# A minibinder against the doublecortin domain of Drosophila CG17528

The binder covers a surface made mostly of loops, with a little strand and helix, on the doublecortin domain of the Drosophila melanogaster serine/threonine-protein kinase CG17528. It is a 90-residue helical minibinder that faces the target with helices 2, 3 and 4.

Target sequence: LRIKFYRNGDRFYPGITIPVSNERYRSFERLFEDLTRLLEENVKIPGAVRTIYNLCGKKITSLDELEDGQSYVCSCNNENFKKVEYN

Starting binder: SPREKIEEVKKLLDNKDYIPSEDEARAIFSILSEILVNSKEELSPEEIAKIYLYIADLLERRVPDEPFFKSQIEEFRKKAKKYYEKALNN

Predicted starting complex, target first:
């Protein structure tokens, strides 16, 4: 899968597209670690990535829910989903 | 090339009266972000610092008063300072 991830609330950041597979990420927590590292290079985040939403604000709870070519939003700590124009 | 794209952004931002539209800000940010993702190893620390300063300048022009982006602008300037320090130590 190739999946794009945005930063919650940032309508200008173009996101980061990364490959996602069970071989690359054995757990959702491992994906969060990589997303945290990658996002910190380009945006300020208030803490580690803890939640991923689809663009409608629904929480994604497992790798199996991710769909190829789709976009998602990374949320940190306990912040609420912010609906902005992503991309 | 990455350096040609950086120069194009510099020319736009050399005009201190230029304020990007929403779409222009996204496009320029996308160009600069792509360079950081795909070409960072080709660039000197000074060139990387300039990219971060251009992102900060871009956001400050477009959204100078939004609290969310004030912290982002500050972080980009901090990252630029980090890379300028690397350039001076080399």
């Amino acid at each position: 899968l190739r999946i794009k991830f945005y930063r919650n609330g940032d309508r200008f950041y173009p996101g980061i597209t990364i490959p996602v597979s069970n071989e690359r990420y054995r757990s959702f927590e491992r994906l969060f670690e990589d997303l945290t590292r990658l996002l910190e290079e380009n945006v300020k985040i208030p803490g580690a990535v803890r939640t991923i939403y689809n663009l409608c604000g629904k929480k994604i709870t497992s790798l199996d829910e991710l769909e190829d070519g789709q976009s998602y939003v990374c949320s940190c700590n306990n912040e609420n989903f912010k609906k902005v124009e992503y991309n | 090339s990455p350096r040609e794209k950086i120069e194009e952004v510099k020319k736009l931002l050399d005009n201190k009266d230029y304020i990007p539209s929403e779409d222009e800000a996204r496009a320029i940010f996308s160009i600069l972000s792509e360079i950081l993702v795909n070409s960072k190893e080709e660039l000197s620390p000074e060139e990387i610092a300039k990219i971060y300063l251009y992102i900060a300048d871009l956001l400050e022009r477009r959204v100078p008063d939004e609290p969310f982006f004030k912290s982002q602008i500050e972080e980009f300037r901090k990252k630029a300072k980090k890379y300028y320090e690397k350039a001076l130590n080399n």

The site includes the target's loop from Asn8 to Pro14, a mostly polar stretch from Glu40 to Lys44, and the tail from Glu85 to Asn87. Each mutant is built on the running best and ranked against it. All structures and effects come from comparing computed models, and none is measured.

## The Phe12 loop and its flanks

F29Y adds a hydroxyl to binder Phe29, which lies on helix 2 against the target's Phe12, Tyr13 and Pro14. For this mutant, binding probably improves, and it becomes the running best. Tyr29 touches the same residues, so the contacts do not explain the gain. The hydroxyl may suit the polar surroundings while the ring preserves the aromatic packing.

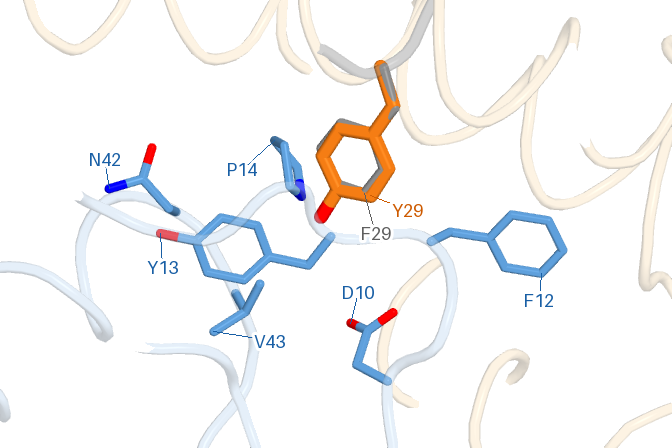
F29Y, with the old side chain in gray, the new one in orange and target residues, including Phe12, Tyr13 and Pro14, in blue. Throughout, dashed lines are the polar contacts of just the one model drawn; the text follows the consensus of the predictions, so the two can differ.

F69S/K79H alters helix 4, where Phe69 rests against the target's Asp10, Arg11 and Phe12, and Lys79 hydrogen-bonds to the backbone of target Glu40. Incorporating the pair is predicted to reduce affinity sharply, and it is set aside. The binder can no longer be placed reliably. Losing the ring is a plausible cause, but this mutant cannot separate the two changes.

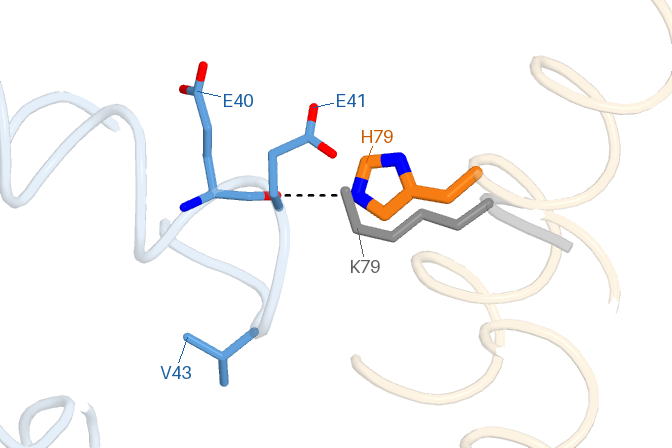
K79H beside target Glu40, Glu41 and Val43.

F69K changes only binder Phe69, replacing the ring next to target Asp10, Arg11 and Phe12 with a flexible, charged chain. Relative to the running best, modelled binding deteriorates severely, so Phe69 stays. No dependable complex emerges. Although lysine could in principle pair with Asp10, the position appears to need nonpolar bulk.

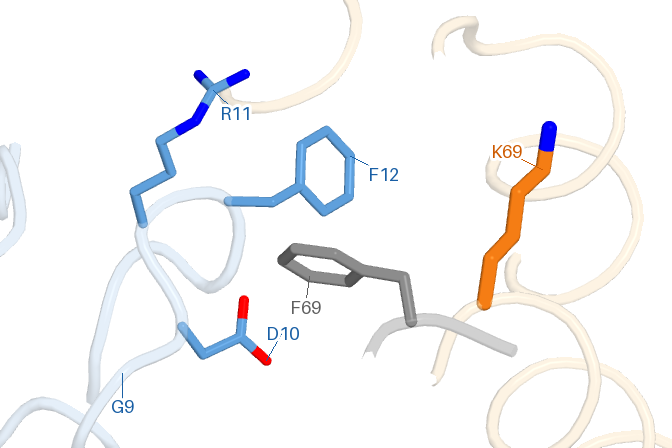
F69K with target Gly9, Asp10, Arg11 and Phe12.

F68N puts a small amide in place of the neighbouring binder ring, which covers the target's Gly9 and Asp10. The interface is likely far worse than that of the running best, and the change is dropped. The binding arrangement becomes uncertain. Glycine leaves the loop backbone accessible to a flat ring, and asparagine probably cannot supply the same cover.

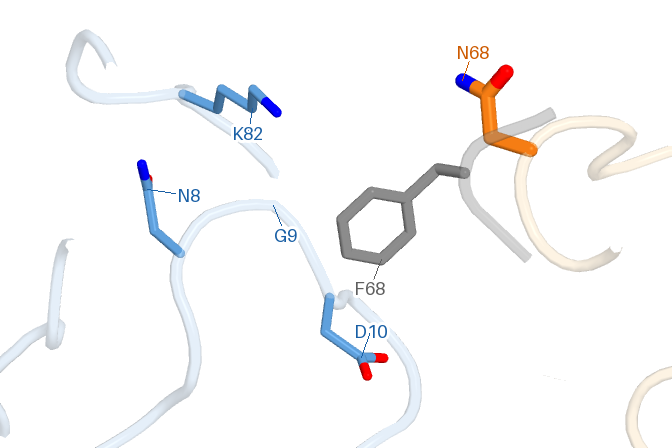
F68N, laid onto the earlier design's pose, near target Asn8, Gly9, Asp10 and Lys82.

K40E reverses the charge of Lys40 on helix 2, which has no lasting contact with the target in this design. Checked in silico, it looks like a major downgrade, and Lys40 is retained. The mutant has no trustworthy placement on the target. With no direct interaction to lose, the contacts leave this result unexplained.

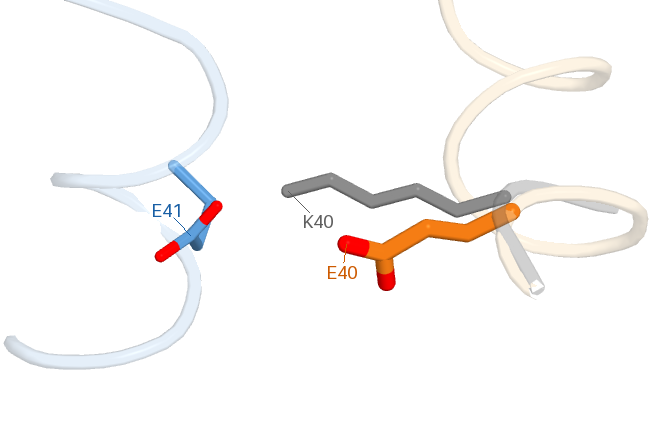
K40E, superposed on the earlier design's pose, with target Glu41.

The binder is altered by E22Y/F68I. Glu22 on helix 2 forms a salt bridge with target Arg11 and touches Phe12, while binder Phe68 lies over target Gly9 and Asp10. The predicted grip loosens, and neither change is kept.

Tyr22 still meets Phe12 but trades the salt bridge for a hydrogen bond to the Arg11 backbone, and Ile68 makes no consistent contact. Binder Arg26 and Tyr29 gain hydrogen bonds to the target backbone, while Arg26 loses its salt bridge to target Glu85 and binder Ser33 leaves target Pro14. The lost charge pairs, the uncovered loop or both could be responsible.

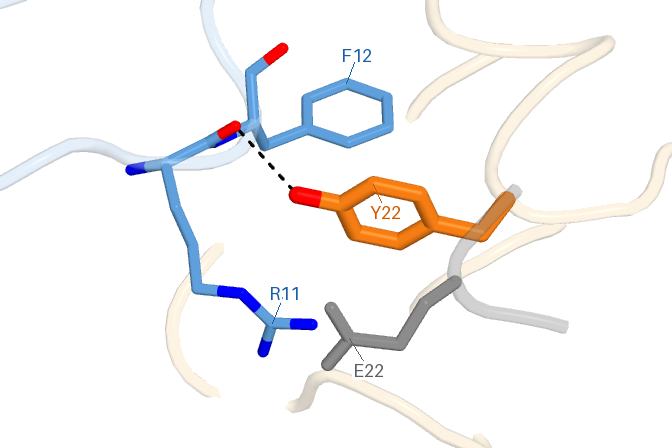
E22Y next to target Arg11 and Phe12.

## Helices 3 and 4 of the binder

E75W places a broad indole on helix 4, where Glu75 leans on the target's Lys44. Binding probably improves for this mutant, which takes over as the running best. Trp75 spreads across target Asn42, Val43 and Lys44. That wider packing seems to outweigh two losses: binder Phe76 parts from Asn42, and binder Lys79 gives up its hydrogen bond to the backbone of target Glu40.

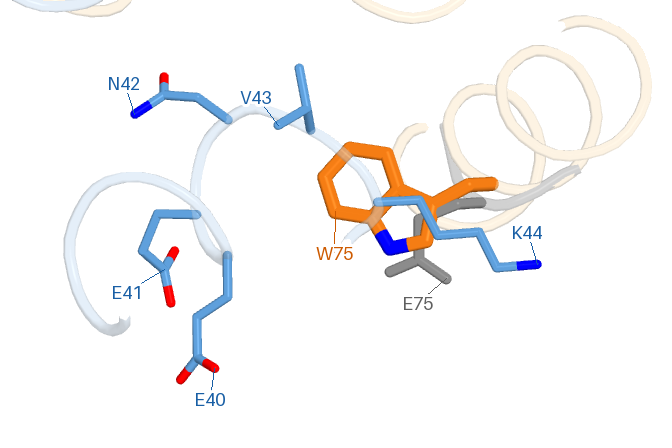
E75W along the target stretch from Glu40 to Lys44.

F69I substitutes a branched aliphatic side chain for binder Phe69, currently touching target Asp10 and Phe12. Incorporating it is expected to reduce affinity, so the ring remains. Ile69 reaches only Phe12. New contacts form elsewhere, including a salt bridge from binder Lys40 to target Glu41, but binder Arg26 loses its hold on target Phe12 and its salt bridge to Glu85. Taken with the lysine mutant, this suggests that nonpolar character helps here and that the ring's reach matters too.

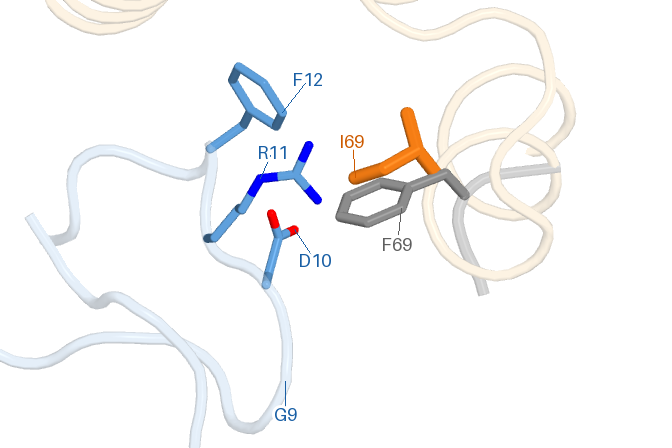
F69I facing the target loop from Gly9 to Phe12.

I55K/S71N changes Ile55 on helix 3, which has no regular target partner, and Ser71 on helix 4, which hydrogen-bonds to target Lys44. Compared with the running best, computed binding improves, and both changes are carried forward.

Lys55 hydrogen-bonds to both the backbone and the side chain of target Asn42, whereas Asn71 only grazes Lys44. The backbone of binder Ser33 also bonds to Asn42. Binder Ser30 picks up target Pro14 and Asn87 as binder Tyr29 slips off Pro14. A long hydrogen-bond donor reaching Asn42 is an appealing explanation, though neither change is tested alone.

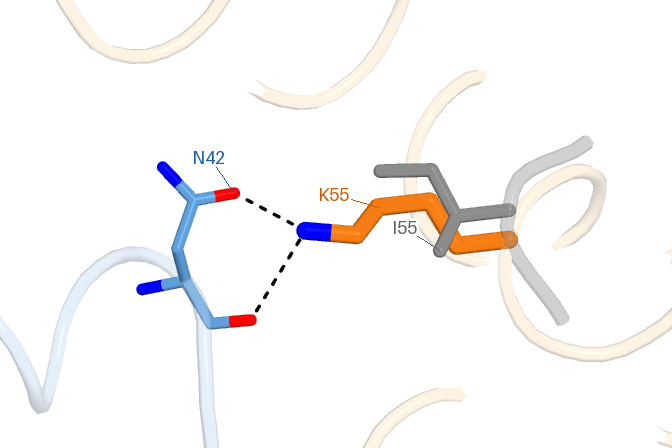
I55K with target Asn42.

Q72R adds positive charge to helix 4, where Gln72 lies against target Lys44 and hydrogen-bonds to its backbone. The resulting interface is likely worse than that of the running best, and Gln72 stays. Arg72 keeps the backbone bond but loses the packing and sits near target Arg7. Repulsion may make a neutral amide the better fit at this basic spot.

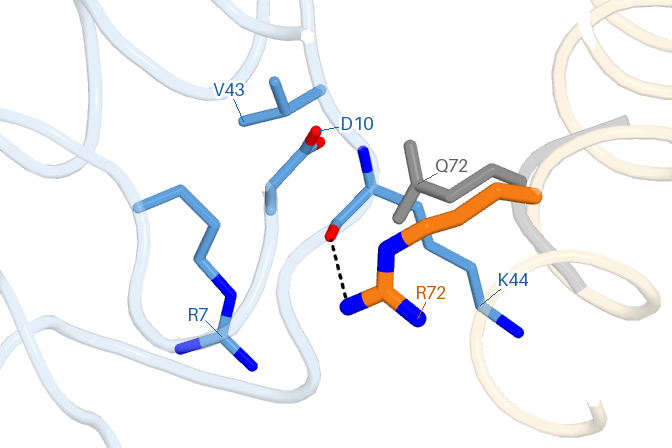
Q72R among target Arg7, Asp10, Val43 and Lys44.

## Around the target's Phe12 and Pro14

S33L enlarges Ser33 on helix 2, which touches target Pro14 and bonds through its own backbone to target Asn42. In silico it looks like a large downgrade and is not kept. Leu33 contacts target Tyr13, Pro14 and Asn42, but the backbone bond disappears. Along the same helix, Ser30, Leu36 and Val37 lose their respective contacts with target Asn87, Asn42 and Ile16. The extra bulk probably wedges the helix out of position.

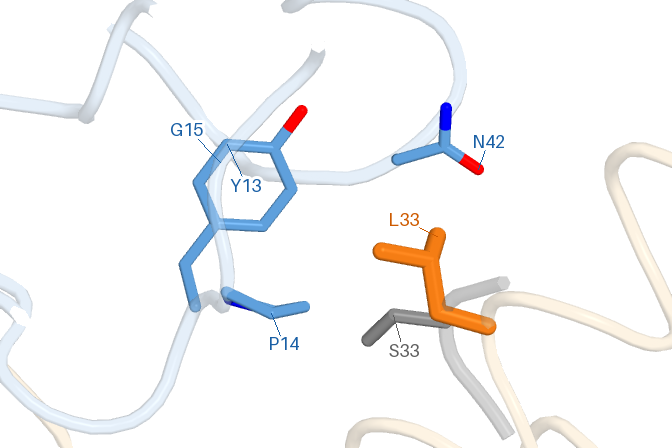
S33L beside target Tyr13, Pro14, Gly15 and Asn42.

A25Y modifies the binder at Ala25, whose methyl group meets target Phe12 from helix 2. Its modelled hold on the target weakens greatly, so alanine remains. Tyr25 touches Phe12 and hydrogen-bonds to its backbone, but binder Glu22 and Arg26 both lose their packing against that residue, and the Glu22 salt bridge to target Arg11 breaks. Despite gains farther along the helix, the large ring seems to displace more useful neighbours.

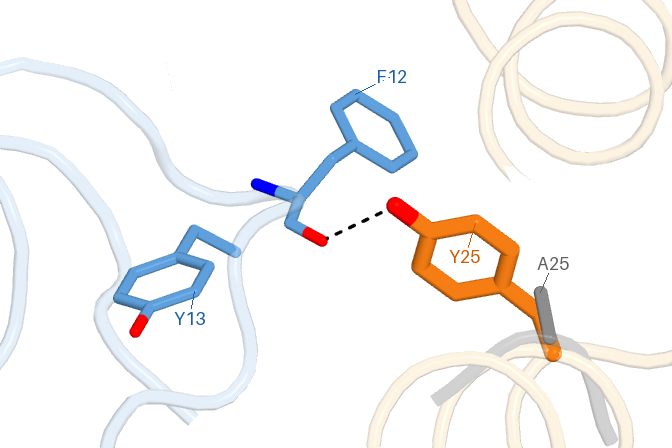
A25Y, with the old binder laid onto the new pose, near target Phe12 and Tyr13.

R62F exchanges Arg62 on helix 3, which flanks target Phe12, for an aromatic residue. For this mutant, binding probably deteriorates, and the running best stands. Phe62 also meets Phe12, but binder Glu22 loses target Arg11 and Phe12, and binder Arg26 loses a hydrogen bond to the backbone of target Glu85. A rigid ring may fit less easily into this cluster than arginine's flexible chain.

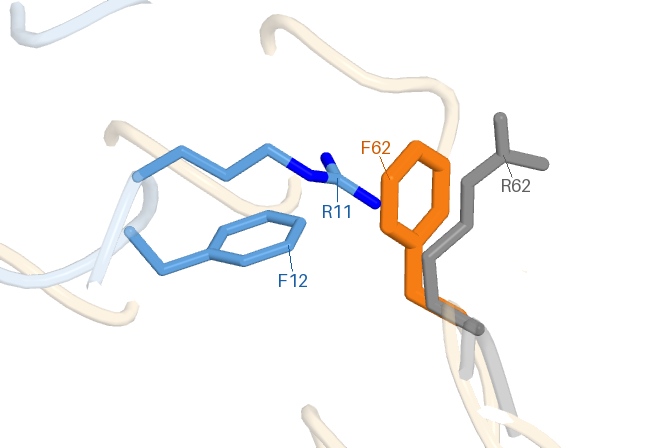
R62F alongside target Arg11 and Phe12.

R62I gives the same binder position a short, branched side chain in place of the arginine bordering target Phe12. Introducing it is predicted to lower affinity, and Arg62 is again retained. Ile62 maintains the contact, yet binder Ala25 and Arg26 come away from Phe12, and the Arg26 bond to target Glu85 is lost. Both nonpolar replacements disturb helix 2 contacts, suggesting that arginine's shape or charge supports the surrounding arrangement.

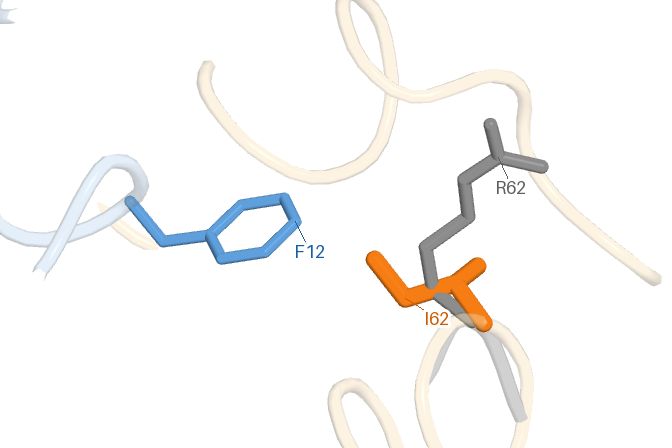
R62I with target Phe12.

## The polar rim of the site

K40E is now made in a background where binder Lys40 rests on target Glu41 and forms a salt bridge with it. Relative to the running best, predicted binding is about unchanged, and the change is not adopted. Glu40 of the binder sits close to the like-charged Glu41 at little apparent cost. The salt bridge therefore seems dispensable, and the contacts do not explain why the same change fares so much worse in the earlier background.

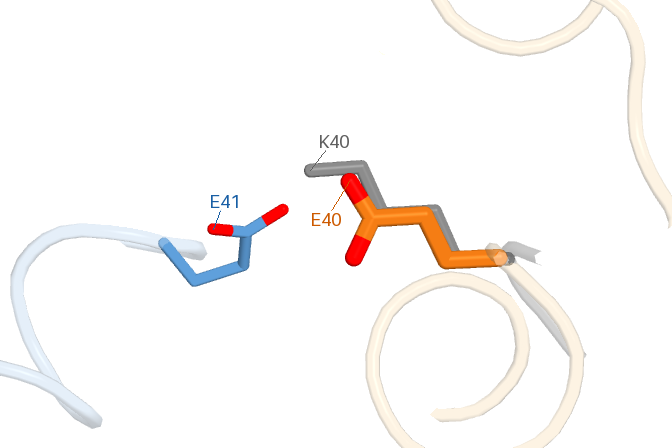
K40E opposite target Glu41.

F76L trims Phe76 on helix 4, which in the current design again touches target Asn42. The interface is likely better than that of the running best, and Leu76 is carried forward. Leucine only brushes Asn42, while binder Ser33 gains a side-chain hydrogen bond to it and a contact with target Tyr13. Removing the ring may give Asn42 room to settle among polar partners.

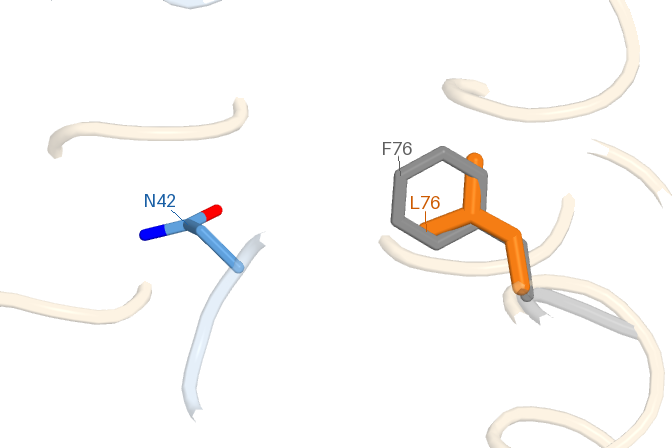
F76L near target Asn42.

R26N shortens Arg26 on helix 2, which hydrogen-bonds to the backbones of target Arg11, Glu85 and Tyr86 and also contacts Phe12 and Asn87. The computational check points to a downgrade, so Arg26 stays. Asn26 retains only the Phe12 contact, and binder Ser30 loses its hydrogen bond to Asn87. Asparagine is probably too short to span the target's loop and tail.

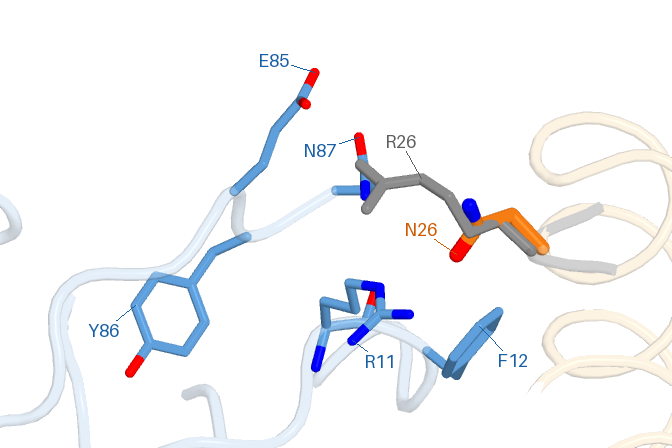
R26N with target Arg11, Phe12, Glu85, Tyr86 and Asn87.

N71Q adds a methylene to binder Asn71, which makes only glancing contact with target Lys44. The expected grip stays much as it was, and Asn71 is kept. Gln71 is just as marginal against Lys44, so the added length appears to find no new partner.

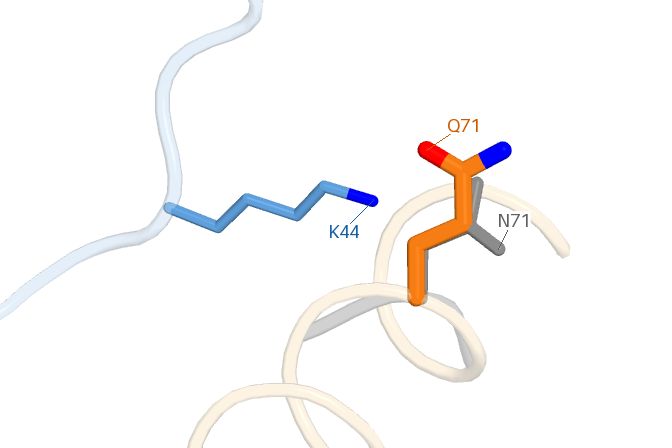
N71Q beside target Lys44.

## The interface as a whole

The best design of the series carries F29Y/I55K/S71N/E75W/F76L. It is predicted to bind far better than the start, and its interface is modelled with confidence.

Final binder: SPREKIEEVKKLLDNKDYIPSEDEARAIYSILSEILVNSKEELSPEEIAKIYLYKADLLERRVPDEPFFKNQIEWLRKKAKKYYEKALNN

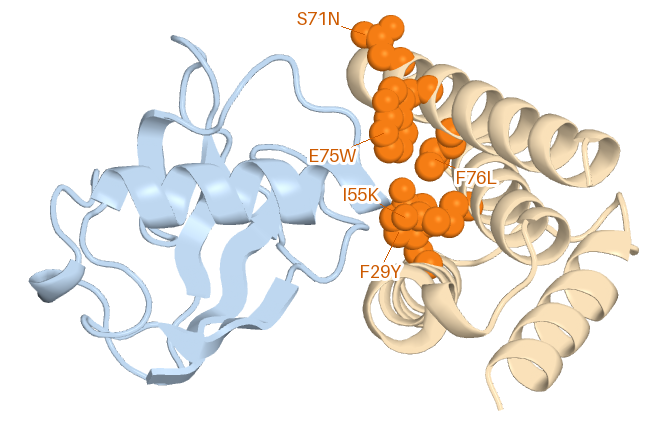
The final complex, with the target in pale blue, the binder in pale orange and the side chains that differ from the start as orange spheres.

The predictions favor a binder that encloses the target's Phe12. Binder Ala25, Tyr29, Leu59, Arg62, Val63 and Phe69 line this pocket, and Phe68 covers target Gly9 and Asp10 beside it. Aromatic rings are preferred at binder positions 29, 68 and 69, with tyrosine ahead of phenylalanine at 29. At the pocket's edge, the binder's acidic Glu22 and Glu66 pair with target Arg11, and its long Arg26 ties the loop to the tail.

Around the target's Asn42, the models favor hydrogen bonding with broad packing alongside. Binder Ser33 and Lys55 supply the bonds, although Lys55 is assessed only together with Asn71. Binder Trp75 covers target Glu40 and Asn42 through Lys44, neutral Gln72 holds the Lys44 backbone, and leucine suits position 76 better than phenylalanine.

The predictions argue most strongly against bulk at binder positions 25 and 33 and against polar replacements for the rings at 68 and 69. They also disfavor shortening Arg26, making position 62 nonpolar and placing a positive charge at 72. Position 71 accepts either amide, while the effect of charge reversal at 40 depends on the background. Larger side chains can gain contacts and still rank lower, apparently because of what their neighbours lose.